# Design review: an antibody Fv against a DUF3168 protein

The target, a DUF3168 domain-containing protein from Actinomycetes, posed a problem of mixed chemistry. Its site combined acidic and basic side chains, exposed backbone and small nonpolar patches across loops, helices and a strand. A binder covering such a surface has to replace the hydrogen bonds that polar groups made with water while fitting closely against the nonpolar parts.

Target sequence: MPVLAAWPPAARIVGAVVDDVGTVVGETGTDLLVLLQGGQRVIRVRRIGGTDDRVTDIARIDVRVYAVDLSNAEVGSESVRQCLLSGPVATAHGVLDRAETEVGPQEVPSPDPENYRVVSATYRVSVRRR

Starting Fv: VH: EVQLVESGAEVKKPGSSVKVSCKASGGTFRPYRISWVRQAPGQGLEWMGRINIRNRITRYAQKFQGRVTITADESTSTAYMELSSLRSEDTAVYYCARTEFIDFTQVLDYWGQGTTVTVSS VL: QSALTQPASVSGSLGQSVTISCTGTSSDVGFYAGVSWYQQHPGKAPNLMIYDTNRASGVSNRFSGSKSGNTASLTISGLQAEDEADYYCSSRGNNDTTVFGGGTKLTVL

Modelled complex:
């Protein structure tokens, strides 16, 4: 039997869906403070685990929203949540079939708390082979 | 393939408004982010704004803030750009373009054919 | 947010290589999120060629993108007559907006 094709990359799909809420970044070398001081939220999306049933990839996705102040980070994180929960979305990286909140938005320790705050949420994201 | 088809050319007088449409067709997916970009004769590309119809976020270039309104009808896959208080300097070709994010880069990957708007007295 | 800086024109002979630059400033916060490149023939809409340093689908491997510091570059090797066009770079701007460079006219000699 032939080797099955890989699922579309769930973290990249999530990033594409939420990129209007803030600037989604993929590299650790990005100057986070410069972006935040320019008036933008910054969003990092990382796959932290998951499972599958051979048809559907069920990814655990950590989404972190960075902002200069906590209120803005919380608004951003809730906007991410609603974007993901609002049903299927096609992206350049594939289709987001479904998302569920695993851990709702909560503040997490900032690496630089004098300059910005961080709100994290965890989602269970379903992606099918296409 | 996705195609973006814009409404026809317009001739307008100074002080009036114009509303240009952009209908997505073809393919099995529906774009939900549309940017509007204009180009005056002999000039470069100038981004005017964008709409995301799923989260209702709009963004406008500061230059056009207050004069441009971008809307969309998701059921018909059509975006609209209305520019008010027209001046002769607004004579340009107006493009719509799908906005996508590929590997963390914002791109305009499909473009309409352009709508010529002429503003003359 | 200021426009990205491109040379107004560049030229090269058939079969040669040319490089078009796109320079932001340290305040061009969206530049670090990636630069995209567009080709526009007269009377036609622009076409996406490069996103960050990758070719868009269907684009010839004669086109390549690179970046260093605040400068992105589009390199076209093996110049052909049909490469004669205007070329624009683009990046994110402040407050999740978009900016374009001023454009570069490429002439093939």

All structures and changes in binding were computed, and none was checked by experiment. HC and LC mark the binder's heavy and light chains, each numbered sequentially rather than by an antibody scheme. Each mutant was made from the best design so far, called the template, and compared with it.

## CDR-L3 and CDR-H2

LC R92Y replaced a CDR-L3 arginine that formed a salt bridge with target D19, hydrogen-bonded to its backbone and lay against target T23. The mutant was predicted to underperform the template by a wide margin. It could not be placed reliably on the target, but a likely reason was that neutral tyrosine could not balance the aspartate's charge.

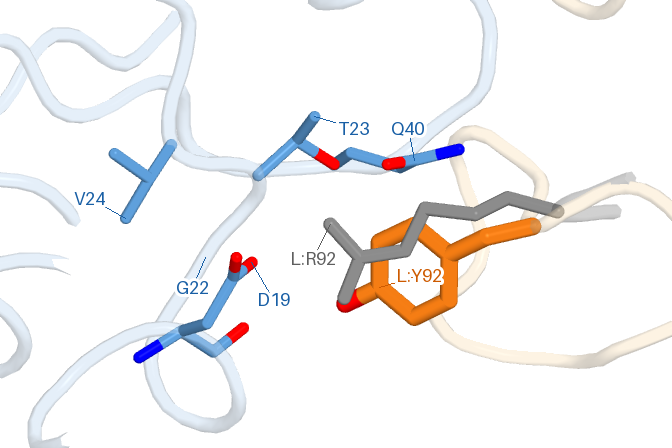
LC R92Y is shown near target D19, T23 and V24, with the old side chain gray, the new one orange and target residues blue. The close-ups each come from a single predicted structure, whose polar contacts are dashed; some don't hold up in repeat predictions, and the text doesn't count them.

HC I57H changed a CDR-H2 isoleucine that rested against target D20. Carrying it, the Fv was expected to bind about as well as the template, which was retained. The histidine only grazed D20, while hydrogen bonds appeared from HC R54 to the backbone of target S86 and from HC Q106 to target D19. These may have offset a minor loss of packing.

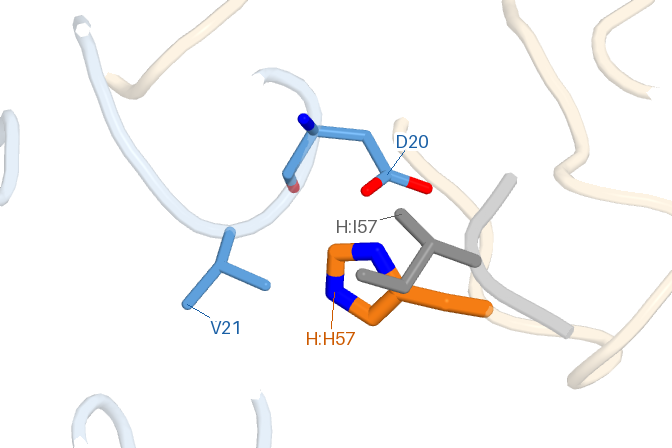
HC I57H is shown beside target D20 and V21.

HC R54Y exchanged a CDR-H2 arginine that hydrogen-bonded to the backbone of target C83 and G87 and leaned on target V89. The mutation made predicted binding far worse, and no dependable model of the complex emerged. Arginine can donate hydrogen bonds to several carbonyls at once, which a rigid ring with a single hydroxyl probably could not reproduce.

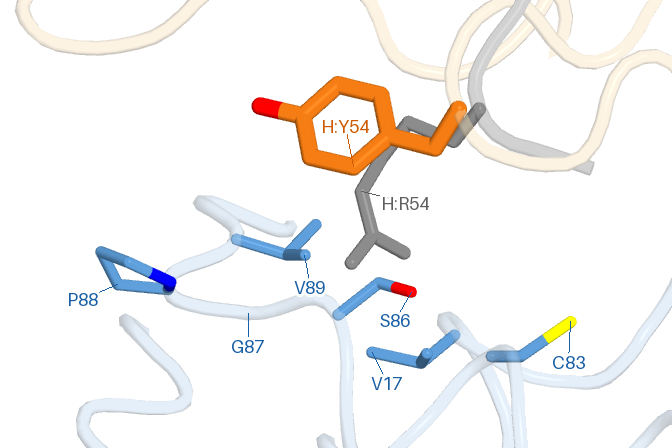
HC R54Y is shown with target C83, S86, G87 and V89.

LC G93A added a methyl group to a CDR-L3 glycine whose backbone hydrogen-bonded to target Q40. For computed binding it was roughly neutral, and the glycine stayed. The alanine made no lasting contact, while HC R54 gained a hydrogen bond to the backbone of target S86 and lost its packing against target V89. The bond to Q40 therefore seemed minor or easily compensated.

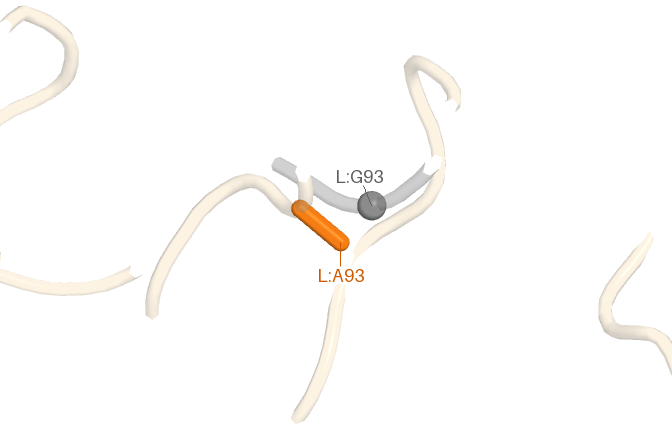
LC G93A is shown with no target residue close enough to draw.

## Around the target's D19 and D20

HC R33D reversed the charge of a CDR-H1 arginine that lay against target D20, formed a salt bridge with it and hydrogen-bonded to the backbone of target A16 and V17. With this change, the Fv was predicted to grip far more loosely than the template. Its position on the target was uncertain. Aspartate presumably both forfeited the backbone bonds and brought a repelling charge to the acidic loop.

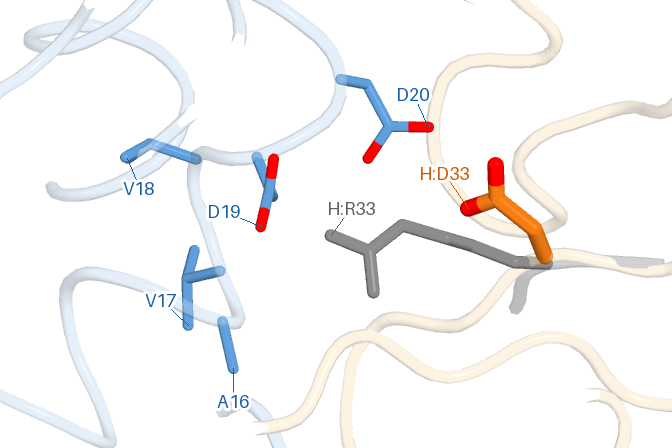
HC R33D is shown near target A16, V17, D19 and D20.

HC R50N substituted a CDR-H2 arginine that also formed a salt bridge with target D20. This mutant fell far short of the template in predicted binding and gave no trustworthy bound structure. Asparagine is shorter and uncharged, so the result suggested that polarity alone was not enough here, even with HC R33 still present.

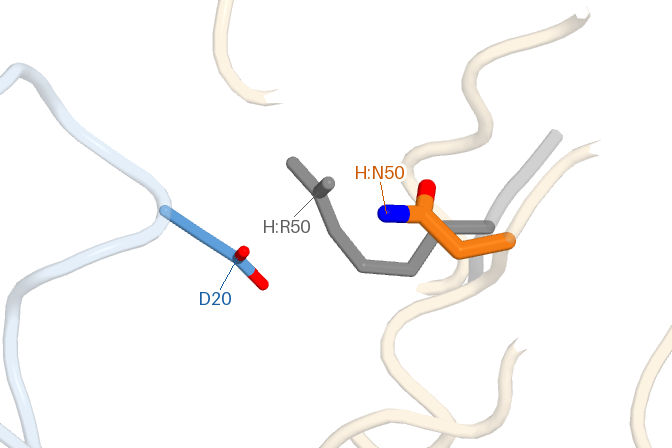
HC R50N is shown with target D20.

LC R92H put histidine in place of the arginine that paired with target D19 and touched target T23. Carrying it, the Fv was computed to be a much weaker binder than the template, and its contacts could not be assigned. Histidine is mostly uncharged at neutral pH. Together with the tyrosine mutant, this pointed to a need for arginine's charge and flexible reach.

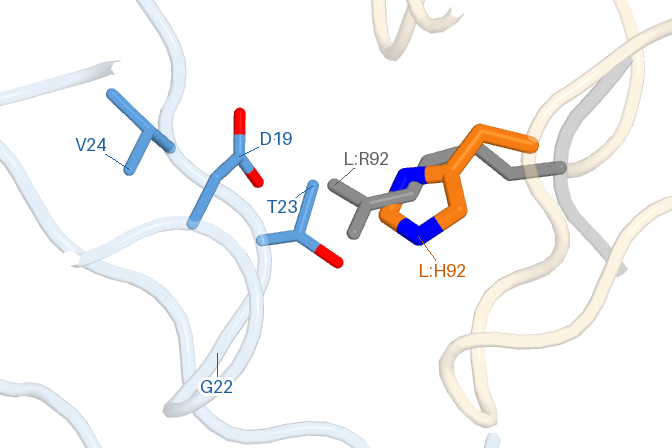
LC R92H is shown near target D19, G22, T23 and V24.

HC Q106Y placed an aromatic ring in CDR-H3, where glutamine had made no consistent contact with the target. It made predicted binding far better, and this mutant became the template. The tyrosine packed against target D19 and hydrogen-bonded to it, probably filling unused space while satisfying a polar group.

The surrounding network also shifted. HC R33 moved its salt bridge from target D20 to D19, giving up its packing on D20 and its bond to the backbone of target V17. LC R92 gained a hydrogen bond to the backbone of target V24, and LC D96 settled against target T23. Some of the benefit may have come from these rearrangements.

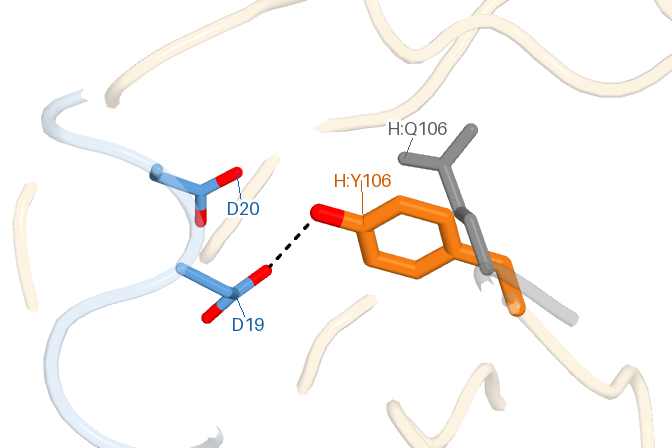
HC Q106Y is shown beside target D19 and D20.

## CDR-H3 and CDR-H1

HC F104S replaced a CDR-H3 phenylalanine that packed against target R12, V24, V25 and G26. For modelled binding it was strongly detrimental relative to the new template, and no reliable complex was obtained. A small, polar serine probably could not cover the valines and the stretch of arginine side chain that the ring had shielded from water.

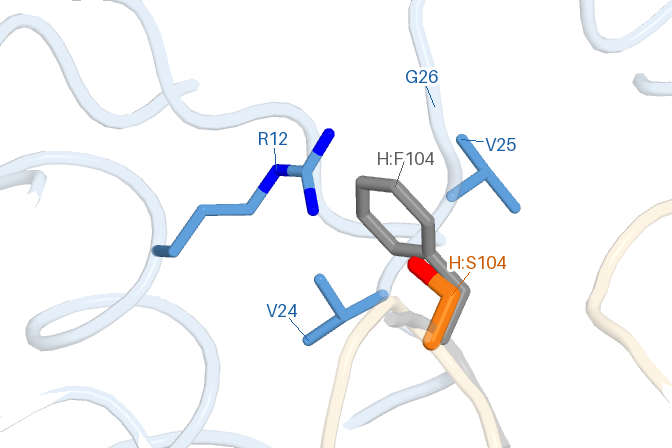
HC F104S is shown with target R12, V24, V25 and G26.

HC R33D was then made in the template containing HC Y106, where the arginine paired with target D19 and bonded to the backbone of target A16. Once mutated, the Fv was again expected to hold the target far more loosely, with no clear binding position. Whichever aspartate it faced, this position appeared to suit a positive hydrogen-bond donor much better than another carboxylate.

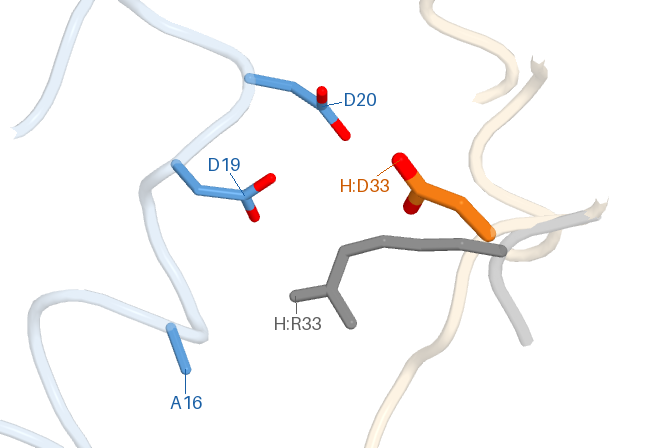
HC R33D is shown near target A16, D19 and D20.

HC E100V changed a CDR-H3 glutamate that lay against target A92 and hydrogen-bonded to its backbone. The mutant was predicted to trail the template badly and could not be positioned with confidence. Valine's side chain cannot accept a hydrogen bond and may have been too short to keep the packing. Its branching could also have disturbed the loop's shape.

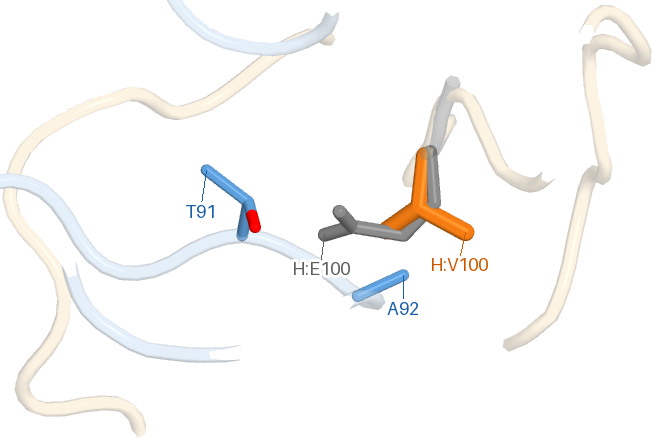
HC E100V is shown beside target T91 and A92.

## The heavy-chain face over the target's helices and strand

HC N55V put a nonpolar side chain in CDR-H2, where asparagine had only brushed target D20 and C83. Carrying it, the Fv was predicted to be a stronger binder, and it became the template. The valine packed against C83, and HC R59 gained a salt bridge with D20. The largely nonpolar cysteine probably suited valine better than an amide, although the added ion pair may also have contributed.

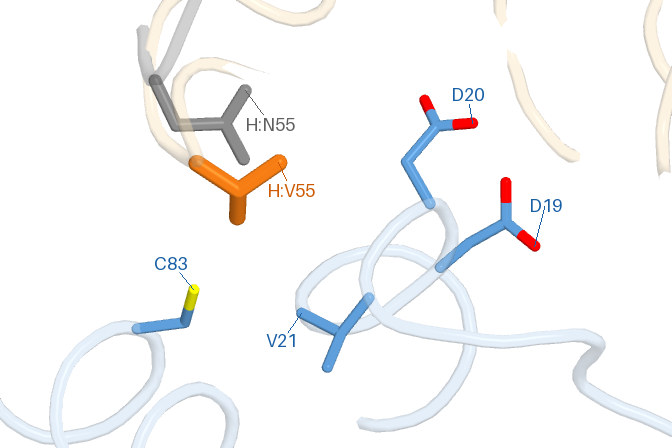
HC N55V is shown with target D20, V21 and C83.

HC F101R introduced a positive charge at a CDR-H3 phenylalanine that covered target G15, A16, D19 and V24. It made computed binding far worse and left the bound arrangement unresolved. Despite the nearby aspartate, this spot seemed to need a flat nonpolar ring against the helix's small residues. Another arginine may also have crowded those already around D19.

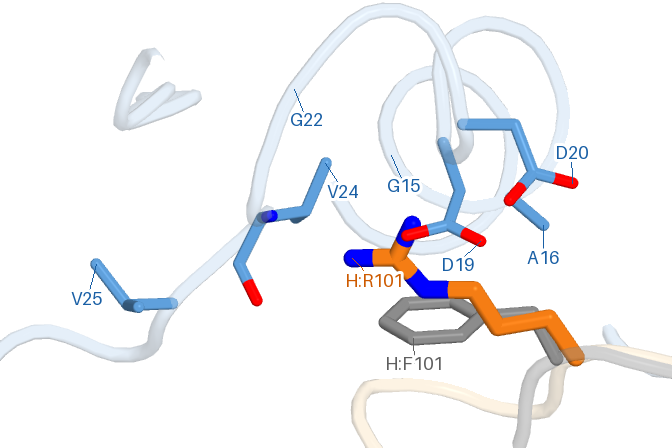
HC F101R is shown near target G15, A16, D19 and V24.

HC I57R swapped the isoleucine resting on target D20 for arginine. The predicted effect was detrimental, though less severe than the other losses, and the template was kept. The arginine hydrogen-bonded to the D20 backbone but came close to the like charge of target R41, and HC R50 lost its salt bridge with D20. Since histidine had been tolerated here, added charge and length were likelier causes than the missing isoleucine.

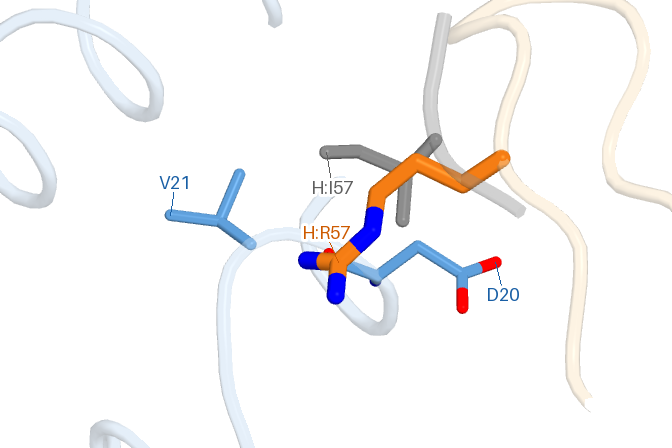
HC I57R is shown beside target D20 and V21.

HC P31D replaced a CDR-H1 proline that had no persistent contact with the target. With this change, the Fv was predicted to grip more tightly than the template, and the mutation was kept. The aspartate packed against target V89 and hydrogen-bonded to the backbone of target A90, while HC N52 gained a bond to the backbone of target D19.

In exchange, HC F29 and Y32 lost their packing on target A90 and V89, respectively, and HC R54 lost its bond to the backbone of target C83. Direct hydrogen bonding to the strand, perhaps helped by releasing proline's constraint on the loop, apparently outweighed those losses.

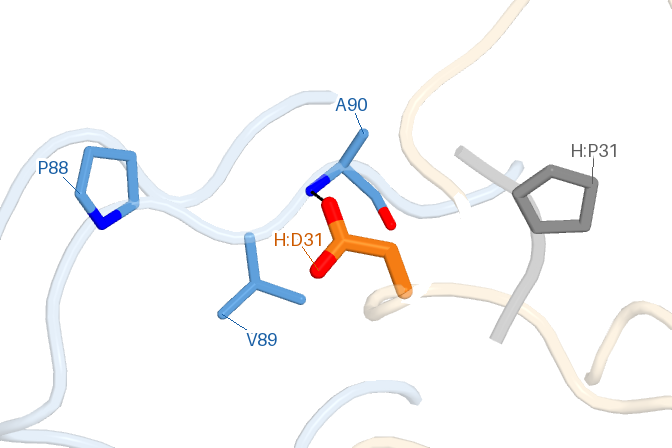
HC P31D is shown with target P88, V89 and A90.

## The whole interface

The best design carried HC P31D+N55V+Q106Y with an unchanged LC. It was predicted to bind far better than the starting Fv, and its interface was modelled with confidence.

Final Fv: VH: EVQLVESGAEVKKPGSSVKVSCKASGGTFRDYRISWVRQAPGQGLEWMGRINIRVRITRYAQKFQGRVTITADESTSTAYMELSSLRSEDTAVYYCARTEFIDFTYVLDYWGQGTTVTVSS VL: QSALTQPASVSGSLGQSVTISCTGTSSDVGFYAGVSWYQQHPGKAPNLMIYDTNRASGVSNRFSGSKSGNTASLTISGLQAEDEADYYCSSRGNNDTTVFGGGTKLTVL

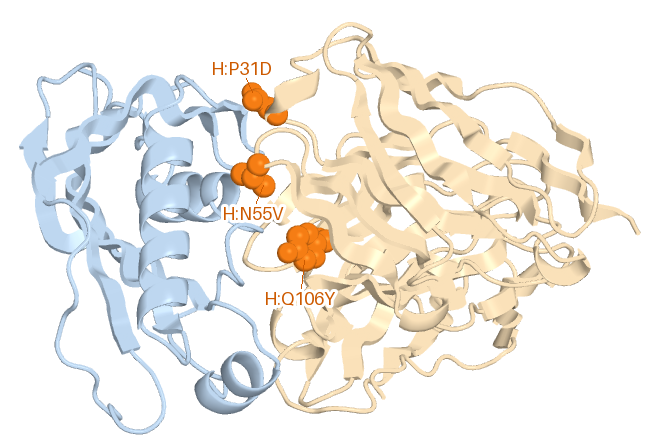
The whole final complex is shown with the target pale blue, the binder pale orange and the side chains that differ from the start as orange spheres.

The predictions favored surrounding target D19 and D20 with arginines at HC 33, HC 50 and LC 92, joined by a tyrosine at HC 106 that both packed and hydrogen-bonded. They favored phenylalanines at HC 101 and 104 over the neighboring helix and loop, and valine at HC 55 against target C83. Along target S86 to A92, they preferred side chains able to bond to backbone: arginine at HC 54, aspartate at HC 31 and glutamate at HC 100, although that glutamate kept only its packing in the final model.

Histidine at HC 57 and alanine at LC 93 were tolerated without predicted benefit. The predictions argued against neutralizing or reversing the key arginines, trading either phenylalanine for a polar or charged residue, shortening HC 100 to valine, and placing an arginine at HC 57 near target R41.